Substitutions in a minibinder against a Cutibacterium YdhG-like protein

The starting design is a helical minibinder of 67 residues that rests its first and third helices against the target, a YdhG-like domain-containing protein from Cutibacterium.

Target sequence: MTLDRTIAHATPLDNADLIDAWLAAIPVDANRQRVSDLLNETLRTHPNLVLVWKWNMPMLTDHGSFIASWSASAKHLALAFEAATLDAFTERIIDEGYTRSKKMWQVRWDQPVPWPLIDDMLGHAIEVKKDCTTFWAR

Starting binder: NEEQERRDNIAMAEMLLAMARERRETIDPELFKEMERLATKIQRGTATPAEINRFFELGQKLLAQAQ

In silico complex, binder last:
Amino acid sequence: MTLDRTIAHATPLDNADLIDAWLAAIPVDANRQRVSDLLNETLRTHPNLVLVWKWNMPMLTDHGSFIASWSASAKHLALAFEAATLDAFTERIIDEGYTRSKKMWQVRWDQPVPWPLIDDMLGHAIEVKKDCTTFWAR
Amino acid sequence: NEEQERRDNIAMAEMLLAMARERRETIDPELFKEMERLATKIQRGTATPAEINRFFELGQKLLAQAQ
Repeated sequence: MTLDRTIAHATPLDNADLIDAWLAAIPVDANRQRVSDLLNETLRTHPNLVLVWKWNMPMLTDHGSFIASWSASAKHLALAFEAATLDAFTERIIDEGYTRSKKMWQVRWDQPVPWPLIDDMLGHAIEVKKDCTTFWAR
Repeated sequence: NEEQERRDNIAMAEMLLAMARERRETIDPELFKEMERLATKIQRGTATPAEINRFFELGQKLLAQAQ
């Protein structure tokens, strides 16, 4: 699989092969496409984000600071955010029918991907971290 | 810079270990012991580059689900 142009444009050159391999390793074609589509929509909608390879996973960053990370398992898409953003959106995550753990929330593959919720969380994380000078908050 | 990278590695390792503890009963006990051992070395600054990479490989598998 070759990275989509939007994803490749948002990715440092020396990270691109690792991110491409990570996407290609998602075993179910429909799930792999869903993750790719979510990355494309994220990067198209928030064009200042950079997708980097760190700690064996792709990470969405803004000016070098962590915003979010998507991961895939057999059961679900997992959406990692820092605690401040997760806490701010917990009621909405639960009310819309999704589940949360300590550092992420989950969308099962048999559920719709709730782009408006994801987009609102991304916008929140970008705003609260706009002056952050470190990778992790605090 | 090296100091900030070390602090970022420690913070990430602590987060992954906390997540592993939440799911302890679903994780192979030997893998969990290895994660604890490696996290301690990362926290103390005594982990080799290979040990740091090994810890984050185990962490990635945790995030992809313990299946």

On binder helix 1, D8, N9, A11 and M12 gather around target tryptophans W55 and W136, while M15 and M19 lie against target K103. On helix 3, binder F56, Q60 and L63 meet target W55, N56 and M57, respectively. All structures and binding outcomes here are predicted, and none is measured. Each trial alters the binder and compares it with the reference, the best design so far.

Trial 1. Binder I27 sits in a loop and has no lasting contact with the target. Would dropping I27M from the panel mean missing a better binder?

Result: No, it is predicted to bind about the same, and the reference stays. M27 also stays clear of the target, which probably explains the indifference, although binder M19 loses contact with target M104.

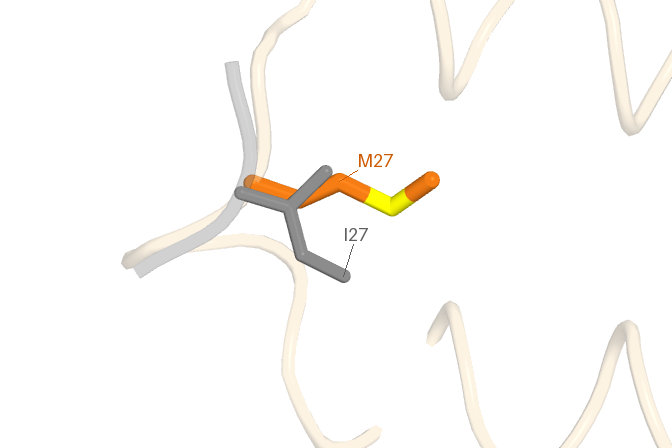
I27M, with the old side chain gray and the new one orange; target residues, blue in close-ups, are too distant to appear here. These views use one predicted model apiece and draw its polar contacts as dashes; the text follows the consensus of the predictions, so the two can differ.

Trial 2. Binder A64, on helix 3, grazes target A72, S73 and A74. Does binding get worse or better with A64R?

Result: Better, by prediction, so A64R enters the reference. R64 hydrogen-bonds to the backbone of target W22 and leans on A25, while binder M12 loses contact with target M57. Arginine's length and hydrogen-bonding tip probably let it hold a target helix that alanine cannot reach.

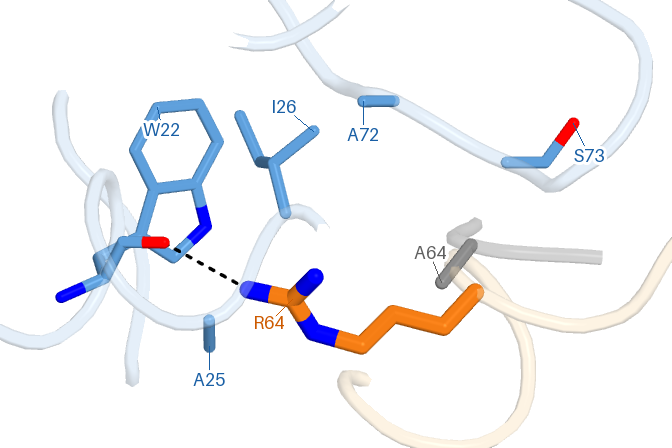
A64R with target W22, A25, I26, A72 and S73.

Trial 3. Binder M15, on helix 1, lies against target K103. What does M15E do to the strength of the complex?

Result: It weakens the modelled complex, so M15 stays. E15 keeps the contact with target K103 and even forms a salt bridge to it. That charge pair may not repay the cost of stripping water from glutamate and giving up methionine's flexible, nonpolar chain.

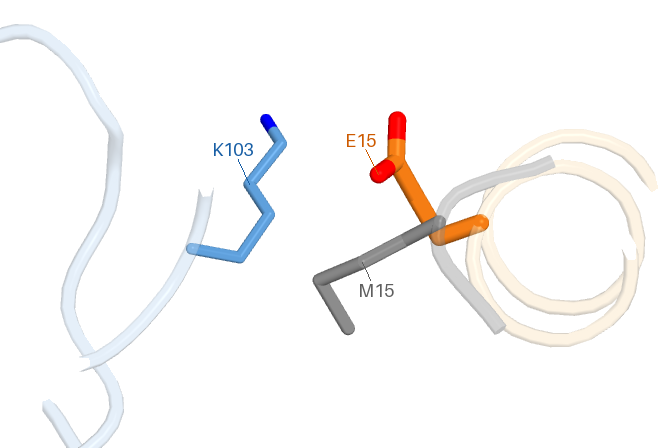
M15E with target K103.

Trial 4. On helix 1, binder M12 nestles among target W55, M59 and W136, and binder E22 skims target S101 and K102. Does M12F+E22A gain or lose affinity compared with the reference?

Result: It loses a great deal of predicted affinity and is discarded. The binder can no longer be placed reliably, so its new contacts are unknown. A rigid ring may not fit where methionine bends between tryptophans, but the effect of E22A cannot be separated out.

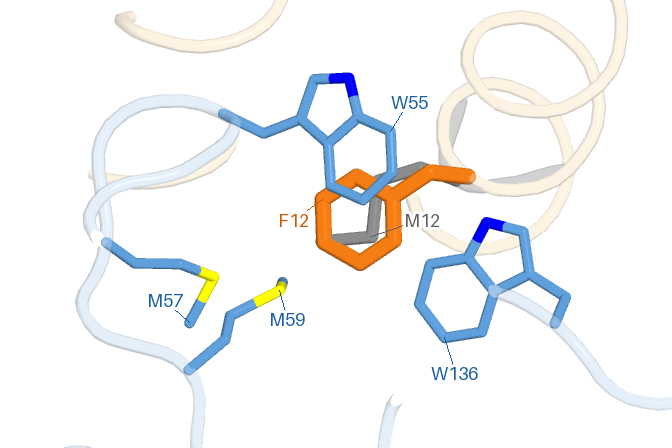
M12F with target W55, M57, M59 and W136.

Trial 5. Binder Q65, in the terminal loop, brushes target S73. Would leaving out Q65S mean overlooking a better binder?

Result: No, computed binding is about the same, and Q65 stays. S65 makes no persistent target contact, suggesting that glutamine's light touch contributes little.

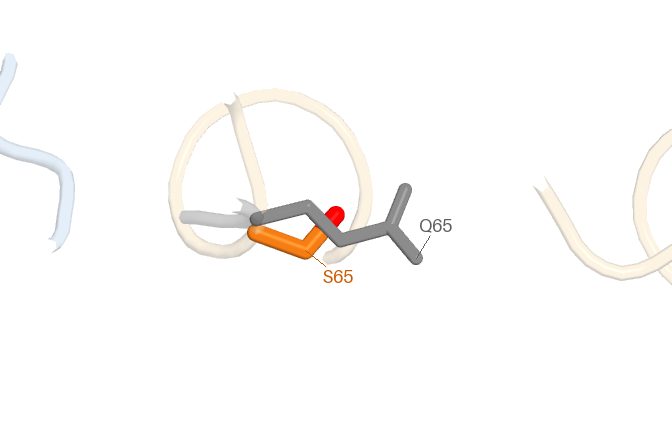
Q65S, with no target residue near enough to draw.

Trial 6. Early in helix 1, binder Q4 lightly meets target T134 and R138, while binder R6 has no regular target partner. Is binding worse or better with Q4E+R6K?

Result: Most likely neither, according to the prediction, and the reference is unchanged. E4 only grazes target T133 and T134, and K6 remains uninvolved. Both residues are still polar and peripheral, which may be why they are tolerated.

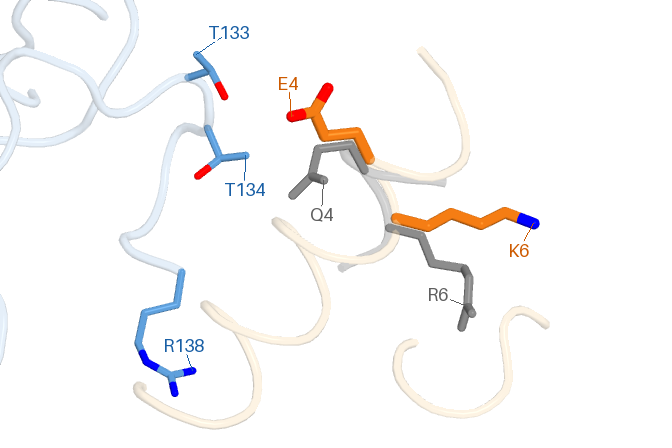
Q4E+R6K with target T133, T134 and R138.

Trial 7. Binder Q4 still sits at the fringe of target T134 and R138. What does Q4F do to the strength of the complex?

Result: It is predicted to weaken it, so Q4 stays. F4 makes only faint contact with target R138, and binder R7 now lies near that same arginine. Repulsion between these positive charges, with little nonpolar surface for the ring to cover, may account for the loss.

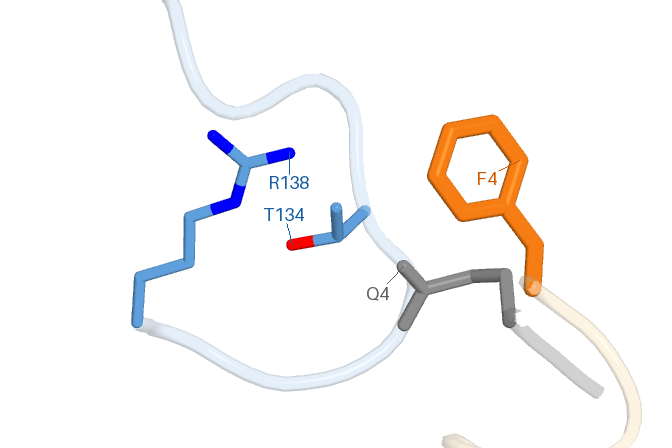
Q4F with target T134 and R138.

Trial 8. Binder D8, on helix 1, presses against target W55 and W136 and has a backbone hydrogen bond with the latter; binder Q65 brushes target S73. Does D8V+Q65N gain or lose affinity?

Result: Predicted affinity falls sharply, and the pair is discarded. No trustworthy binding arrangement emerges. Since position 65 tolerates serine, the likelier cause is placing branched, nonpolar valine at the closely engaged position 8, though this trial does not isolate it.

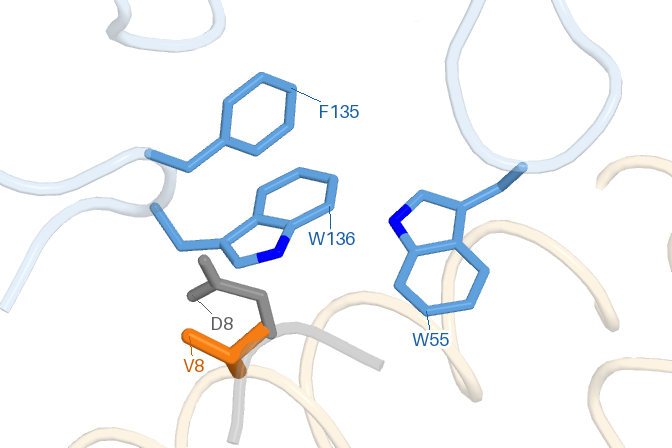
D8V with target W55, F135 and W136.

Trial 9. Binder R64 hydrogen-bonds to the backbone of target W22 and rests on A25. Would dropping R64K mean missing a better binder?

Result: No, predicted binding declines, and R64 stays. K64 merely skims target A72, S73 and A74, and binder Q60 replaces L63 against target M57. Positive charge alone seems insufficient, perhaps because lysine lacks arginine's broad, flat hydrogen-bonding group.

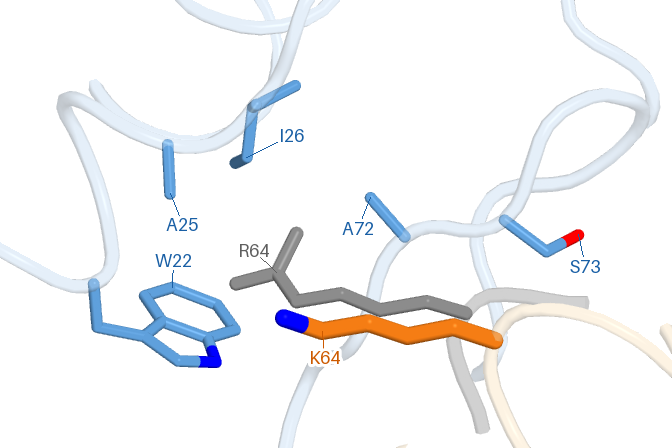
R64K with target W22, A25, I26, A72 and S73.

Trial 10. Binder Q60, on helix 3, has light contact with target W22 and N56, and binder A66, in the terminal loop, sits against target K75. Does binding get worse or better with Q60K+A66Y?

Result: Worse, as modelled, so neither is kept. K60 only grazes target N56, while Y66 gives up target K75 for a slight contact with S73. Tyrosine may be too bulky for alanine's place, but either substitution could be responsible.

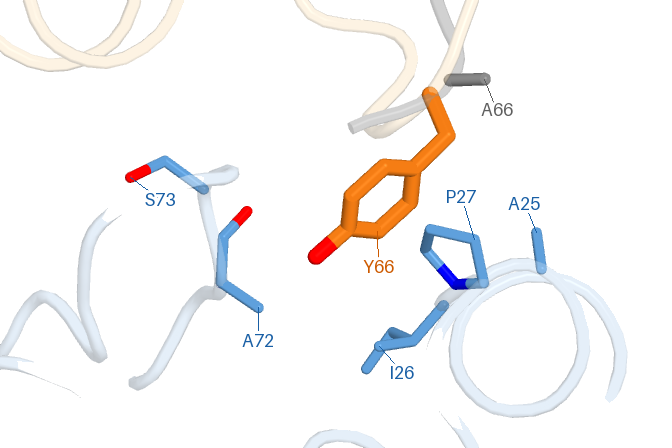
A66Y, with the old binder laid onto the new pose, near target A25, I26, P27, A72 and S73.

Trial 11. On helix 1, binder N9 hydrogen-bonds to target W55, and binder A18 has no consistent target contact. What does N9D+A18T do to the strength of the complex?

Result: It strengthens the predicted complex, and both substitutions join A64R in the reference. D9 keeps the bond to target W55, and T18 settles against target K102 and K103. Binder E22 now also lies against K102 and hydrogen-bonds to its backbone. Threonine may fill a gap, and aspartate may accept tryptophan's hydrogen bond more strongly, but neither can be credited alone.

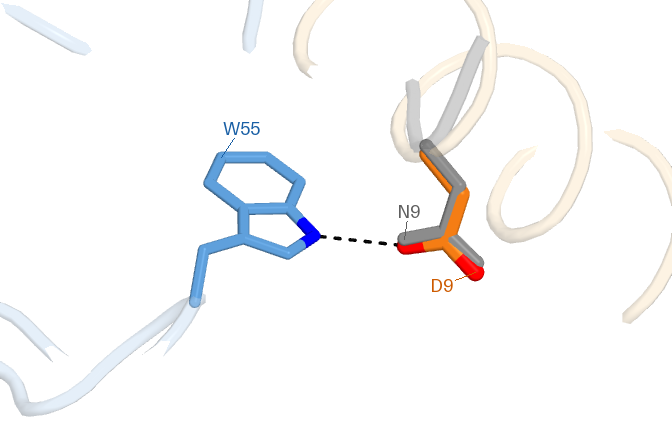
N9D with target W55.

Trial 12. Binder R23, on helix 1, brushes target M104, and in this reference binder R64 hydrogen-bonds to the backbone of target A25. Does R23N+R64S gain or lose affinity?

Result: Neither; predicted affinity is roughly conserved, and the reference stays. N23 has no lasting target contact, and S64 only skims target A72, S73 and A74. Binder A66 gains a backbone hydrogen bond with target S73, which may offset the lost arginine bond, although R23N could also contribute.

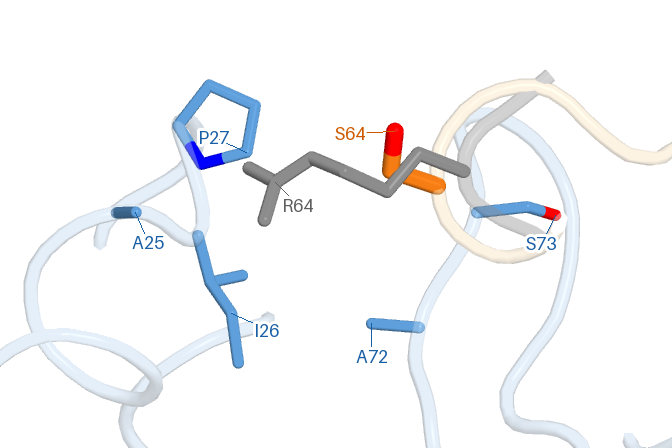
R64S with target A25, I26, P27, A72 and S73.

Trial 13. Binder M15 now lies against both K103 and W136 of the target. Would leaving out M15L mean overlooking a better binder?

Result: No, predicted binding declines steeply, and M15 stays. L15 keeps target K103 but loses W136, and binder T18 loses K103. A new backbone hydrogen bond between binder N53 and target N56 does not make up the difference. With glutamate also disfavored, this site seems to need methionine's combination of reach, flexibility and nonpolar character.

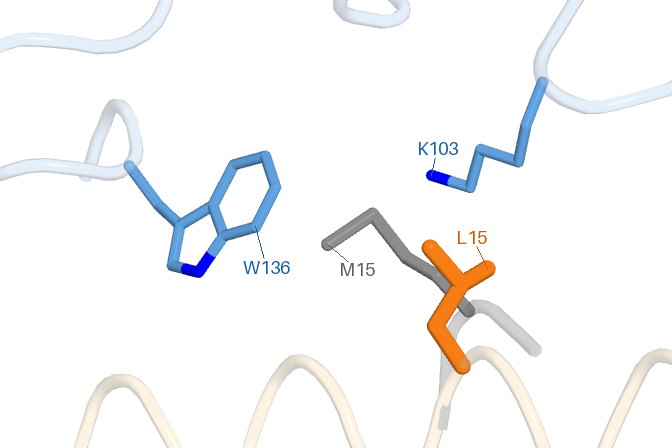
M15L with target K103 and W136.

Trial 14. Binder L63, on helix 3, rests on target M57. Is binding worse or better with L63F?

Result: Far worse, by prediction, so L63 stays. F63 leaves target M57 and only brushes A72 and S73. Binder M15 loses its packing against target W136, as does binder E22 against target K102. Binder Q4 gains a hydrogen bond to target R138, but binder R7 brings a like charge close to it. These widespread changes suggest that the larger ring shifts the whole binder.

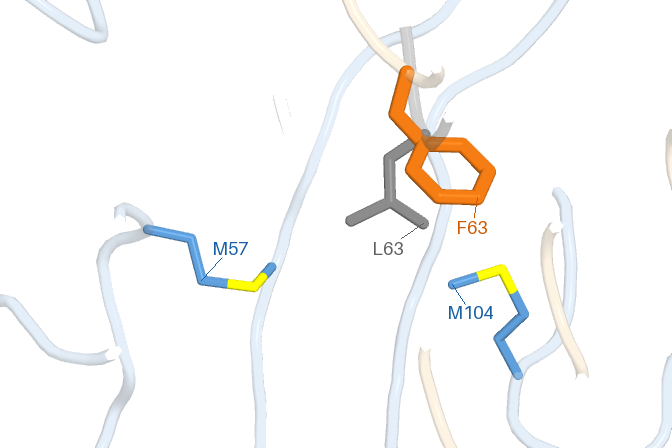
L63F with target M57 and M104.

Trial 15. Binder R64 hydrogen-bonds to the backbone of target A25. What does R64A, which restores the starting residue, do to the strength of the complex?

Result: It weakens the computed complex, and R64 stays. A64 returns to faint contacts with target A72, S73 and A74, and binder R7 approaches the like charge of target R138. The loss supports the inference that arginine's bond helps, at least when no other bond replaces it.

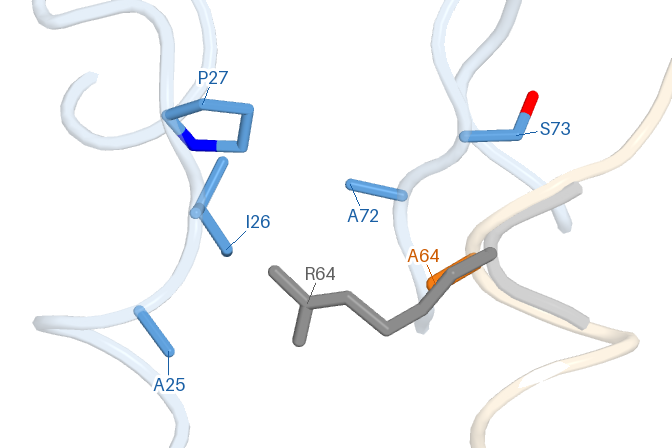
R64A with target A25, I26, P27, A72 and S73.

Trial 16. Binder N53, on helix 3, grazes target N56. Does N53A gain or lose affinity compared with the reference?

Result: It gains predicted affinity and becomes the reference. A53 still meets target N56 only lightly, but binder F56 gains a backbone hydrogen bond with that residue. Small, helix-favoring alanine may let helix 3 settle more snugly against the target loop.

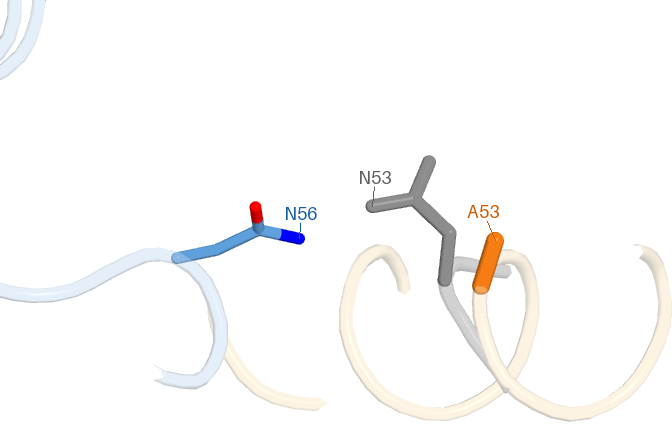
N53A with target N56.

The best design overall carries N9D+A18T+N53A+A64R. It is predicted to bind far better than the starting design, and its interface is modelled with confidence.

Final binder: NEEQERRDDIAMAEMLLTMARERRETIDPELFKEMERLATKIQRGTATPAEIARFFELGQKLLRQAQ

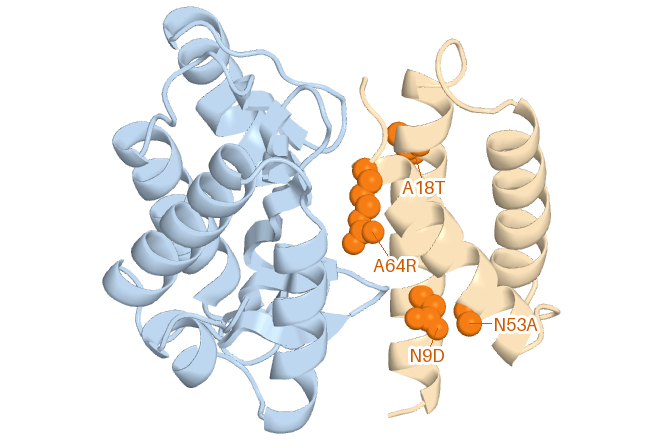
The whole final complex, with the target pale blue, the binder pale orange and side chains that differ from the start as orange spheres.

For this target, the predictions favor a close fit around W55, M57, M59 and W136, supplied by binder D8, A11, M12, M15, F56 and L63. The clearest preferences are flexible methionine at 15 and leucine at 63; support for aspartate at 8 and methionine at 12 comes from paired substitutions. Around this core, the favored binder has a hydrogen-bond acceptor at 9 for target W55, T18 and E22 against target K102, a small alanine at 53 beside target N56, and arginine at 64 to reach the target backbone, though that bond is not seen in the final model and serine is tolerated alongside R23N.

The predictions argue against leucine or glutamate at binder position 15, phenylalanine at 4 or 63, and lysine or alanine at 64, and less certainly against valine at 8 and aromatic rings at 12 or 66. The swaps tried at binder positions 6 and 27, like Q4E and Q65S, change little, whereas in the core even a seemingly mild substitution can cost much of the predicted affinity.